Nanobody design against a bacterial antibiotic biosynthesis monooxygenase

The site on this bacterial antibiotic biosynthesis monooxygenase posed a problem of mixed chemistry. Its helices and strands placed hydrophobic side chains among acidic and basic ones, so a binder had to cover nonpolar surface without burying charges unpaired.

Target sequence: MYAVTVTFQIHAEHLDAFLPLMHENAQTSLRDERGCHRFDVCTDPDQPGTVFLYELYDDRAAFDAHLASAHFKRFDAAVSDMIAAKHIATFAEVAS

Starting nanobody: QVQLQESGGGLVQPGSSLRLSCAASGFAFNVYIMHWVRQAPGKGPEWVSSISDDGSKINYATSVKGRFSISRDNPSKTLYLQMNSLRPEDSAVYYCAADPGYGGSRDVDNYQYRGQGTQVTVSS

Here is the predicted structure of the unmutated complex.
């Protein structure tokens, strides 16, 4: 398994528009990508504007296939101006 | 496994041109946004330019706009930076960086892959 974590800071005026788009991207990825096994979208009321993703793929090639997908490209284009900051980390080893 | 290797730096006079290259391997280069970032001695990293996966969206820092040109060749997995009209303030180590997107960012601390850099020195 190949893990990807993303922490977003979303502009406050965009959070209500961002979350439905992110949920749609997550659900489409789980439905349509054979190599996507998990896609959690995490929020916390005590951290408004913070959105955390936990994603699991077969391997790096499966993550790169996610990046190439039409649904990811539509999502990315729709949300690019809503994001104030992001941090991405990847993990080649997952024990579960 | 993932490698980004910059080349083409050197010592030049003000007003000169240089062309930087970044050779990529170990990932699907054609689906990543690519960036050039520079770091001068004693300074933090500075975003220079970005190019989308298909090359259709290009952005430059104000300090280099009109003088620098970013391009990519997806078949050869190579990123380029043409630097014209070089100034002493352009002196830095230049890095290429790969970004999976996720809403794009010019935050130089958050790119997924980064090369070792190539030194550019502009002095009279």
């Amino acid at each position: 398994m190949y893990a990807v974590t993303v922490t977003f800071q979303i502009h406050a005026e965009h959070l209500d528009a961002f979350l439905p788009l992110m949920h749609e991207n997550a659900q489409t990825s789980l439905r349509d990508e054979r190599g996507c096994h998990r896609f959690d979208v995490c929020t916390d009321p005590d951290q408004p504007g913070t959105v955390f993703l936990y994603e699991l793929y077969d391997d790096r090639a499966a993550f790169d296939a996610h990046l190439a997908s039409a649904h990811f490209k539509r999502f990315d284009a729709a949300v690019s101006d809503m994001i104030a900051a992001k941090h991405i980390a990847t993990f080649a080893e997952v024990a579960s | 496994q993932v490698q980004l290797q910059e080349s083409g730096g050197g010592l030049v006079q003000p007003g000169s041109s240089l062309r930087l290259s970044c050779a990529a391997s170990g990932f699907a280069f054609n689906v990543y946004i690519m960036h050039w970032v520079r770091q001068a001695p004693g300074k933090g990293p500075e975003w220079v330019s970005s190019i989308s996966d298909d090359g259709s969206k290009i952005n430059y820092a104000t300090s280099v706009k009109g003088r620098f040109s970013i391009s990519r060749d997806n078949p050869s997995k190579t990123l380029y930076l043409q630097m014209n009209s070089l100034r002493p303030e352009d002196s830095a180590v230049y890095y290429c960086a790969a970004d999976p997107g996720y809403g794009g960012s010019r935050d130089v601390d958050n790119y997924q892959y980064r090369g070792q850099g190539t030194q550019v020195t502009v002095s009279s």

All structures and binding changes were computed predictions, not laboratory measurements. Numbering runs sequentially along each chain and follows no antibody scheme. Every step mutated the current lead, initially the starting nanobody.

Step 1. Glycine 26 went to lysine and phenylalanine 27 to tryptophan in CDR1, and tyrosine 102 to methionine in CDR3. The first two had only grazed the target, while the tyrosine lay against its Val6, Phe8, Phe72 and Ile88 and hydrogen-bonded to Glu55. The modelled interaction became far weaker. Methionine kept much of the packing but lost Ile88 and Glu55, a plausible cause that was not tested alone.

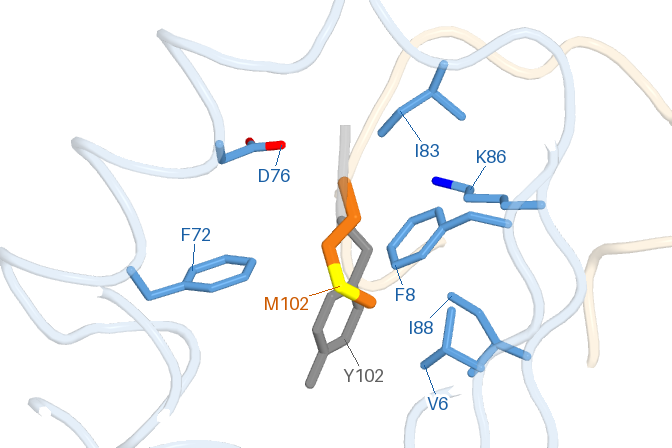
Tyrosine 102 to methionine, with the old side chain gray, the new one orange, and target residues including Val6, Phe8 and Phe72 blue. Dashes in these pictures mark polar contacts in a single prediction; some don't hold up in repeat predictions, and the text doesn't count them.

Step 2. Asparagine 110 to aspartate altered a CDR3 residue that touched the target's Lys86 and His87 and bonded to the Lys86 backbone. The mutation was predicted to be harmless but no improvement, and was not kept. Aspartate bonded to His87 instead, apparently an even trade.

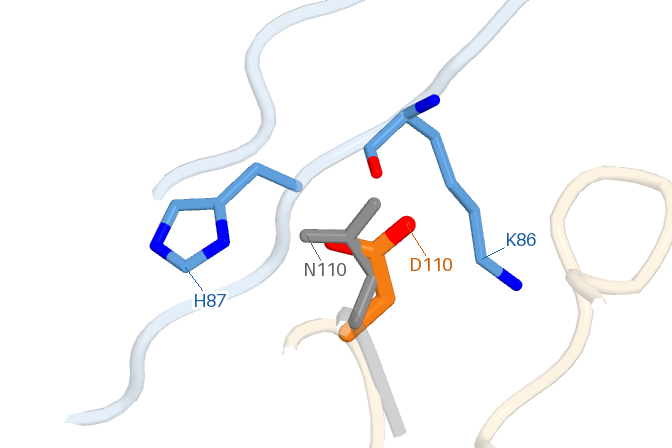
Asparagine 110 to aspartate, beside target Lys86 and His87.

Step 3. Glutamine 112, resting on the target's Thr90 from CDR3, was changed to leucine. This design was predicted to bind better and became the current lead. Leucine met the same threonine, probably offering its methyl group a better partner than a polar amide had.

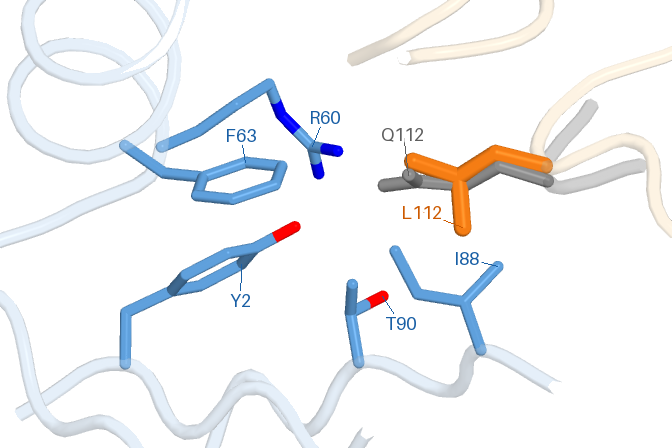
Glutamine 112 to leucine, with target Phe63, Ile88 and Thr90.

Step 4. Aspartate 53 to valine in CDR2 accompanied asparagine 110 to serine. The aspartate had formed a salt bridge with the target's Lys73, and the asparagine had touched Lys86. The modelled interaction grew stronger, and both mutations were carried forward. Valine made no lasting contact, serine stayed on Lys86, and the binder's Leu112 gained packing against target Ile88. The bridge seemed dispensable, though neither mutation could be credited alone.

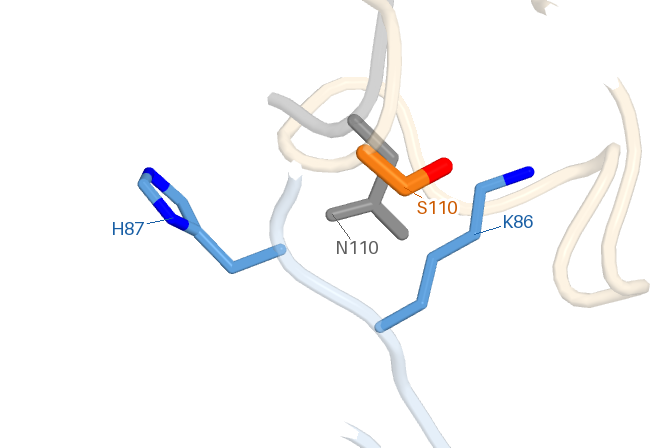
Asparagine 110 to serine, beside target Lys86 and His87.

Step 5. Phenylalanine 27 went to histidine, glycine 101 to arginine and tyrosine 102 to phenylalanine. The first was peripheral, the glycine backbone bonded to the target's Lys86, and the tyrosine sat among residues including its Phe8, Phe72 and Phe75. Predicted binding was far worse. No reliable pose emerged to show whether added bulk, the missing hydroxyl or the histidine was responsible.

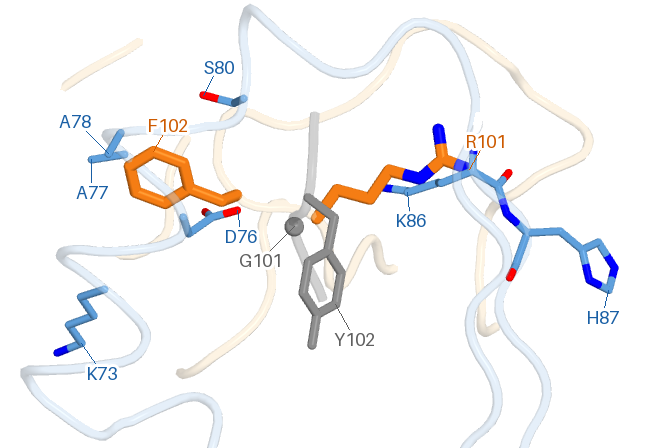
Tyrosine 102 to phenylalanine and glycine 101 to arginine, overlaid on the earlier pose near target Asp76 and Lys86.

Step 6. Serine 56 to glycine changed a CDR2 residue with no stable contact, while serine 110 to asparagine changed one touching the target's Lys86. The pair was expected to reduce affinity. Asparagine regained its bond to the Lys86 backbone and touched His87, so the contacts did not explain the decline.

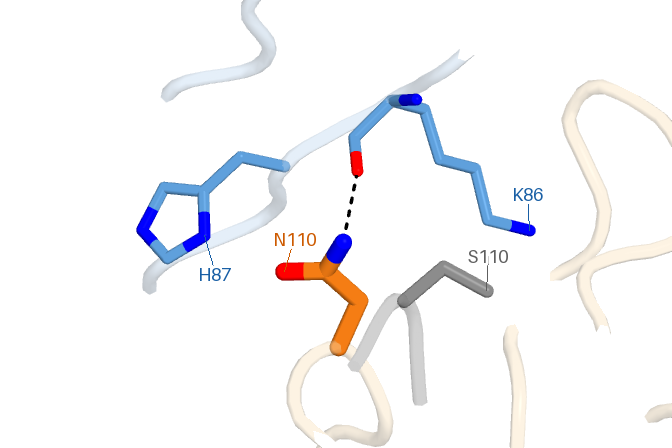
Serine 110 to asparagine, beside target Lys86 and His87.

Step 7. The mutations were tyrosine 32 to tryptophan, tyrosine 102 to histidine and tyrosine 113 to lysine. In CDR1, Tyr32 had bonded to the target's Asp64 and leaned on Leu67; in CDR3, Tyr102 met the target's aromatic cluster and Tyr113 bonded to its Arg60. The combination was predicted to be very harmful, and the binder could not be placed confidently. Repulsion between the new lysine and Arg60 was one possible contributor.

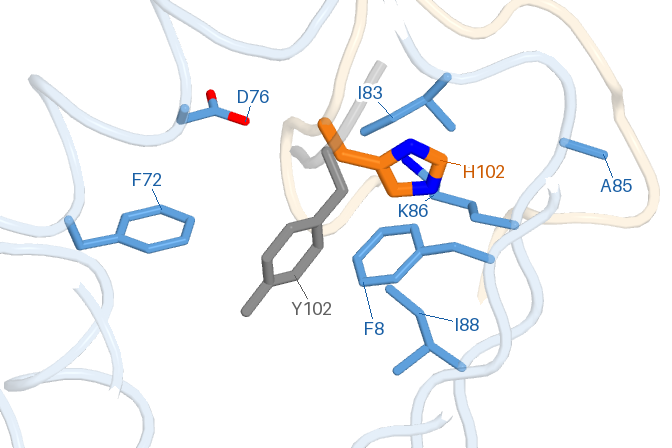
Tyrosine 102 to histidine, overlaid on the earlier pose near target Phe8, Phe72 and Ile88.

Step 8. Valine 31 to arginine in CDR1 came with aspartate 99 to glutamine in CDR3. Valine had covered the target's Leu67 and Ala68, and aspartate had paired with Lys86. The modelled interaction weakened sharply. Arginine approached the like-charged target Lys73, and glutamine touched Lys86 without a salt bridge, suggesting two electrostatic penalties.

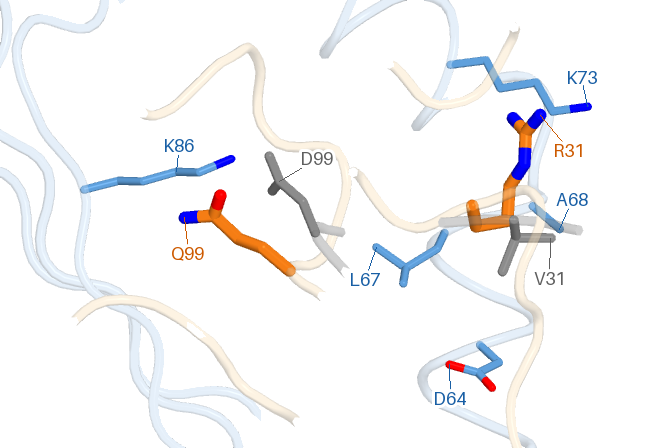
Valine 31 to arginine and aspartate 99 to glutamine, with target Leu67, Lys73 and Lys86.

Step 9. In CDR3, aspartate 109 went to leucine and leucine 112 to phenylalanine. The former had brushed the target's His87, and the latter lay on Ile88 and Thr90. The variant was predicted to bind much worse. Both positions kept their partners, leaving no clear explanation, although the ring may have fitted poorly.

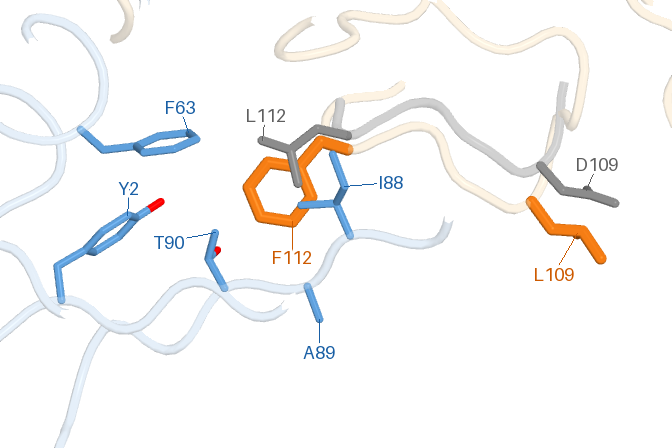
Leucine 112 to phenylalanine and aspartate 109 to leucine, with target Ile88 and Thr90.

Step 10. Tyrosine 32 to arginine and aspartate 99 to glycine replaced partners of the target's Asp64 and Lys86, respectively. A large loss of affinity was expected, and no dependable pose was found. Removing an aromatic contact and a salt bridge together probably cost more than arginine could recover near Asp64.

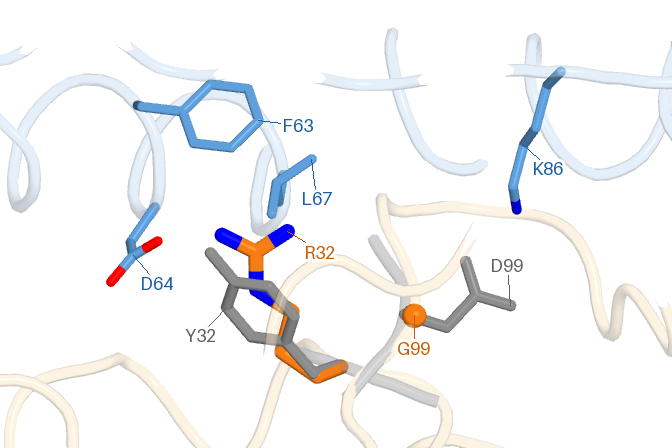
Tyrosine 32 to arginine and aspartate 99 to glycine, overlaid on the earlier pose near target Asp64, Leu67 and Lys86.

Step 11. Tyrosine 32, the partner of the target's Asp64 and Leu67, was mutated alone to aspartate. Modelled binding fell steeply. Aspartate held no steady contact, and the binder's Val2 and Pro100 lost their packing on target Arg60 and Leu67. A short acid presumably could neither replace the ring nor sit comfortably near Asp64.

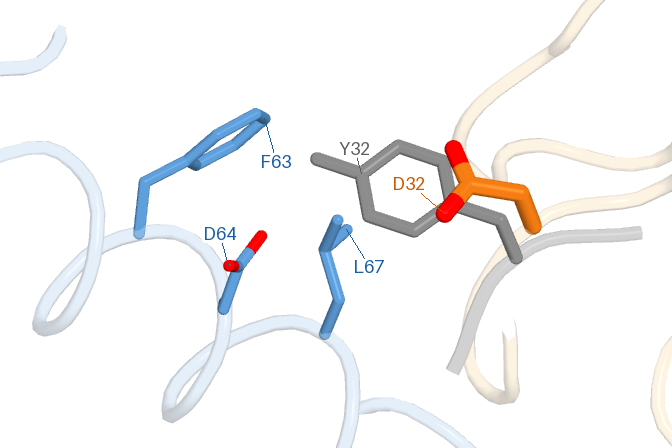
Tyrosine 32 to aspartate, with target Phe63, Asp64 and Leu67.

Step 12. Serine 110, lying against the target's Lys86, was changed to valine. This was predicted to be harmful. Valine still touched Lys86, so the contacts gave no reason, but a branched nonpolar group may have suited this polar spot less well.

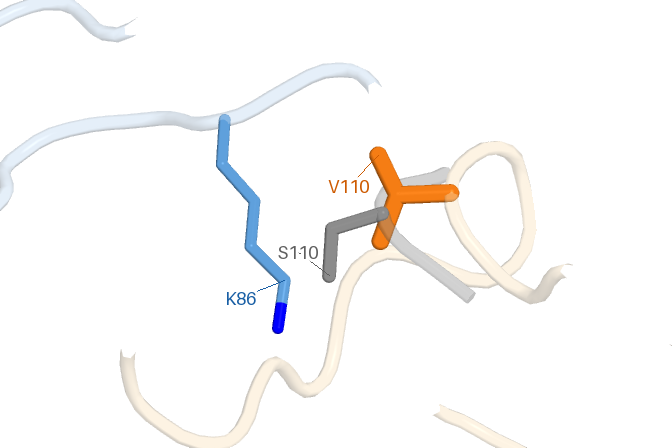
Serine 110 to valine, beside target Lys86.

Step 13. Leucine 112 to asparagine replaced the side chain covering the target's Ile88 and Thr90. The mutation was expected to reduce affinity greatly. Asparagine bonded to Thr90 but gave up the packing, and new hydrogen bonds elsewhere did not compensate. As in step 3, nonpolar contact seemed to matter more here.

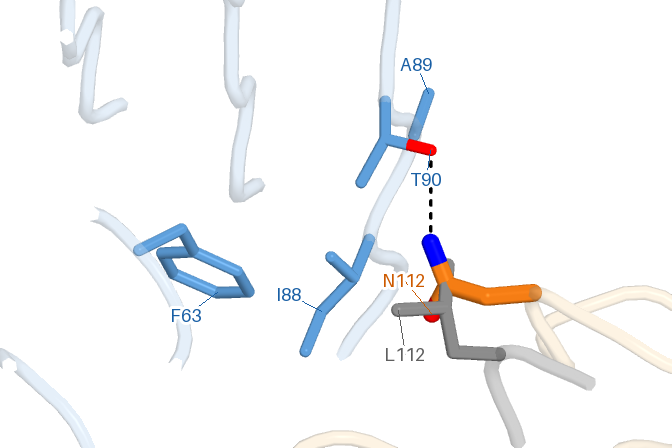
Leucine 112 to asparagine, with target Ile88 and Thr90.

Step 14. Within CDR3, proline 100 went to phenylalanine, arginine 106 to tyrosine and serine 110 to asparagine. Proline had touched the target's Leu67 and Ile88, serine its Lys86, and arginine nothing consistently. The modelled interaction got weaker. Phenylalanine additionally reached target Val4, Val6 and Phe63, and asparagine bonded to the Ile88 backbone, while tyrosine stayed free. The binder's Leu112 lost Ile88, so the new contacts may have disturbed a better arrangement.

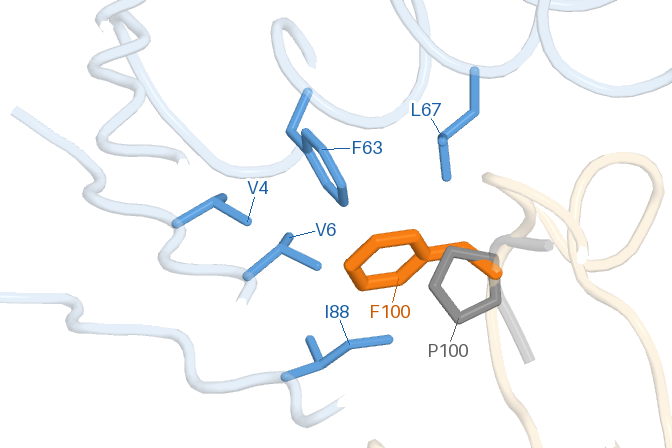
Proline 100 to phenylalanine, among target Val4, Val6, Phe63, Leu67 and Ile88.

Step 15. Isoleucine 33 to alanine in CDR1 joined tyrosine 102 to tryptophan and serine 110 to asparagine. Isoleucine had lacked a stable contact, tyrosine had occupied the target's aromatic cluster, and serine had touched Lys86. Predicted to bind better, this variant became the current lead. Tryptophan left the cluster for target Ser80 while keeping the backbone bond to Asp76; asparagine touched His87, and alanine remained uninvolved. A backbone bond to Lys86 passed from the binder's Gly101 to Pro100. The loop may have settled more favorably, but no single mutation could be credited.

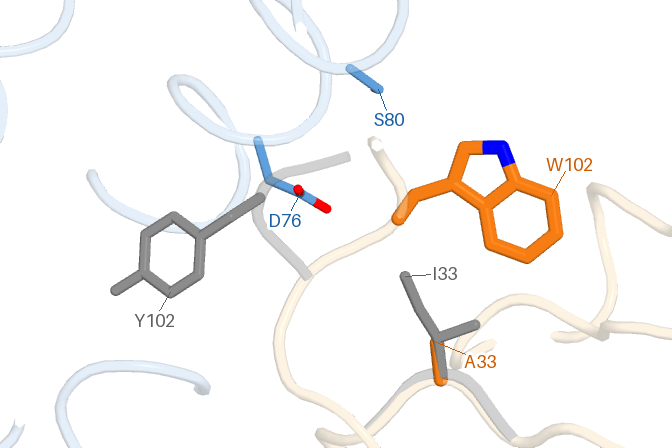
Tyrosine 102 to tryptophan and isoleucine 33 to alanine, with the old binder overlaid on the new pose near target Asp76 and Ser80.

Step 16. Valine 31 went to phenylalanine, tyrosine 32 to tryptophan and proline 100 to glutamine. All had touched the target's Leu67, with the first two also on Asp64 and proline on Phe63 and Ile88. Predicted affinity dropped severely. With the pose uncertain, crowding around Leu67 was only a guess.

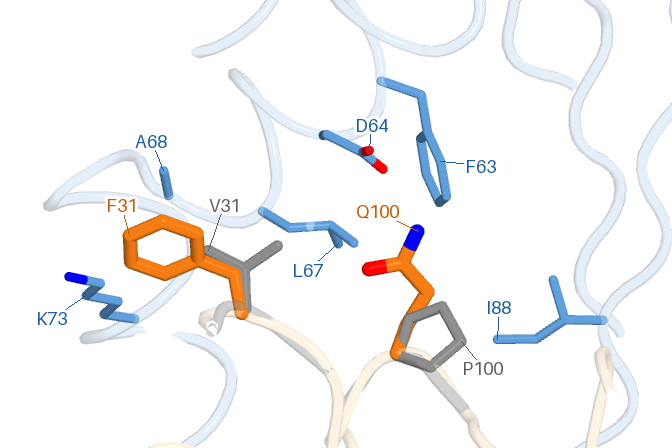
Valine 31 to phenylalanine and proline 100 to glutamine, overlaid on the earlier pose near target Phe63, Leu67 and Ile88.

Step 17. Tyrosine 32 to tryptophan was made alone, at the contact with the target's Asp64 and Leu67. It was predicted to be very harmful, and gave no trustworthy pose. An aromatic ring was apparently insufficient without tyrosine's size or hydroxyl.

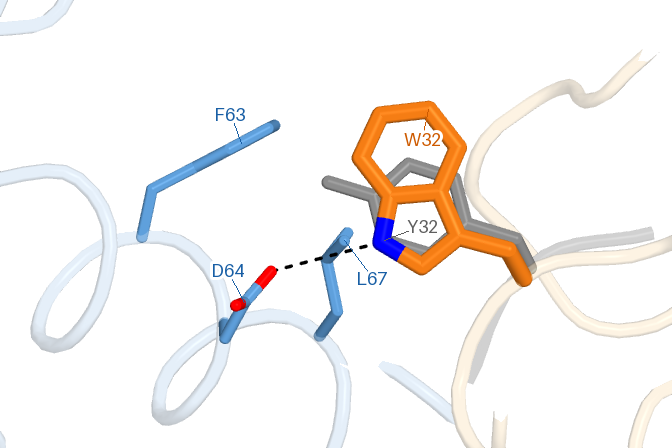
Tyrosine 32 to tryptophan, with target Phe63, Asp64 and Leu67.

Step 18. Glycine 104, a CDR3 residue skimming the target's Ile83, was changed to aspartate. The modelled interaction became much weaker. Aspartate only grazed target Ala85, and the binder's Gly103 lost its backbone bond to Lys86. The loop may have needed glycine's conformational freedom.

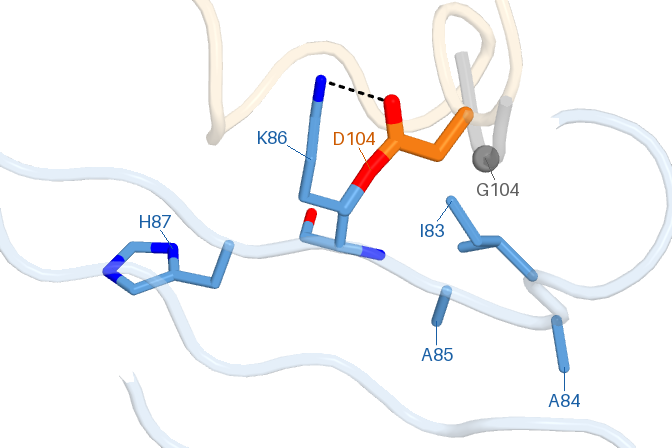
Glycine 104 to aspartate, near target Ile83, Ala85 and Lys86.

Step 19. Glycine 103 to arginine and glycine 104 to phenylalanine replaced residues that had, respectively, bonded to the target's Lys86 and brushed Ile83. The design was predicted to bind far worse. Arginine lay on Ile83 without the backbone bond, and phenylalanine found no steady partner, again suggesting a loop intolerant of added side chains.

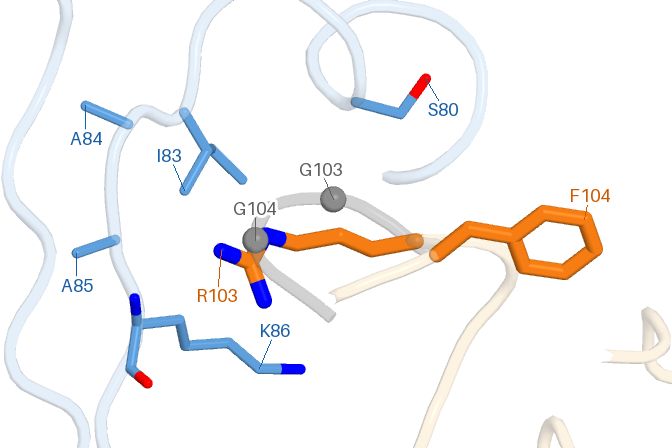
Glycine 103 to arginine and glycine 104 to phenylalanine, near target Ser80, Ile83 and Lys86.

The best design came from step 15 and was predicted to bind far better than the start. It carried Ala33, Val53, Trp102 and Leu112, with position 110 back at asparagine.

Final nanobody: QVQLQESGGGLVQPGSSLRLSCAASGFAFNVYAMHWVRQAPGKGPEWVSSISVDGSKINYATSVKGRFSISRDNPSKTLYLQMNSLRPEDSAVYYCAADPGWGGSRDVDNYLYRGQGTQVTVSS

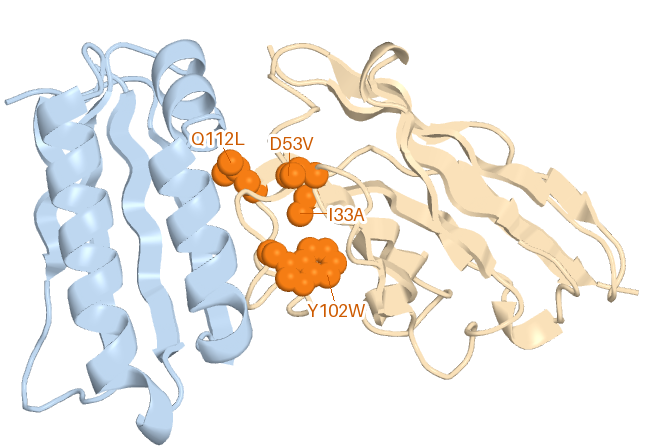
The final complex, with the target pale blue, the binder pale orange and side chains that differ from the start as orange spheres.

Overall, the predictions favored a binder that covered the target's Asp64 and Leu67 with tyrosine at 32, flanked by compact nonpolar Val31 and Pro100. The target's Lys86 was held by an acid at 99 and by CDR3 backbone bonds, and its Arg60 by the binder's Val2 and Tyr113. Beside target Thr90, leucine at 112 did better than either amide. Position 102 carried tyrosine or tryptophan in every lead, with a backbone bond to target Asp76, while 110 suited small polar residues and 103 and 104 were best left as glycine. The predictions argued against replacing Tyr32 or filling in that glycine pair and, less certainly, against removing Asp99 or bringing positive charge near the target's Lys73 and Arg60.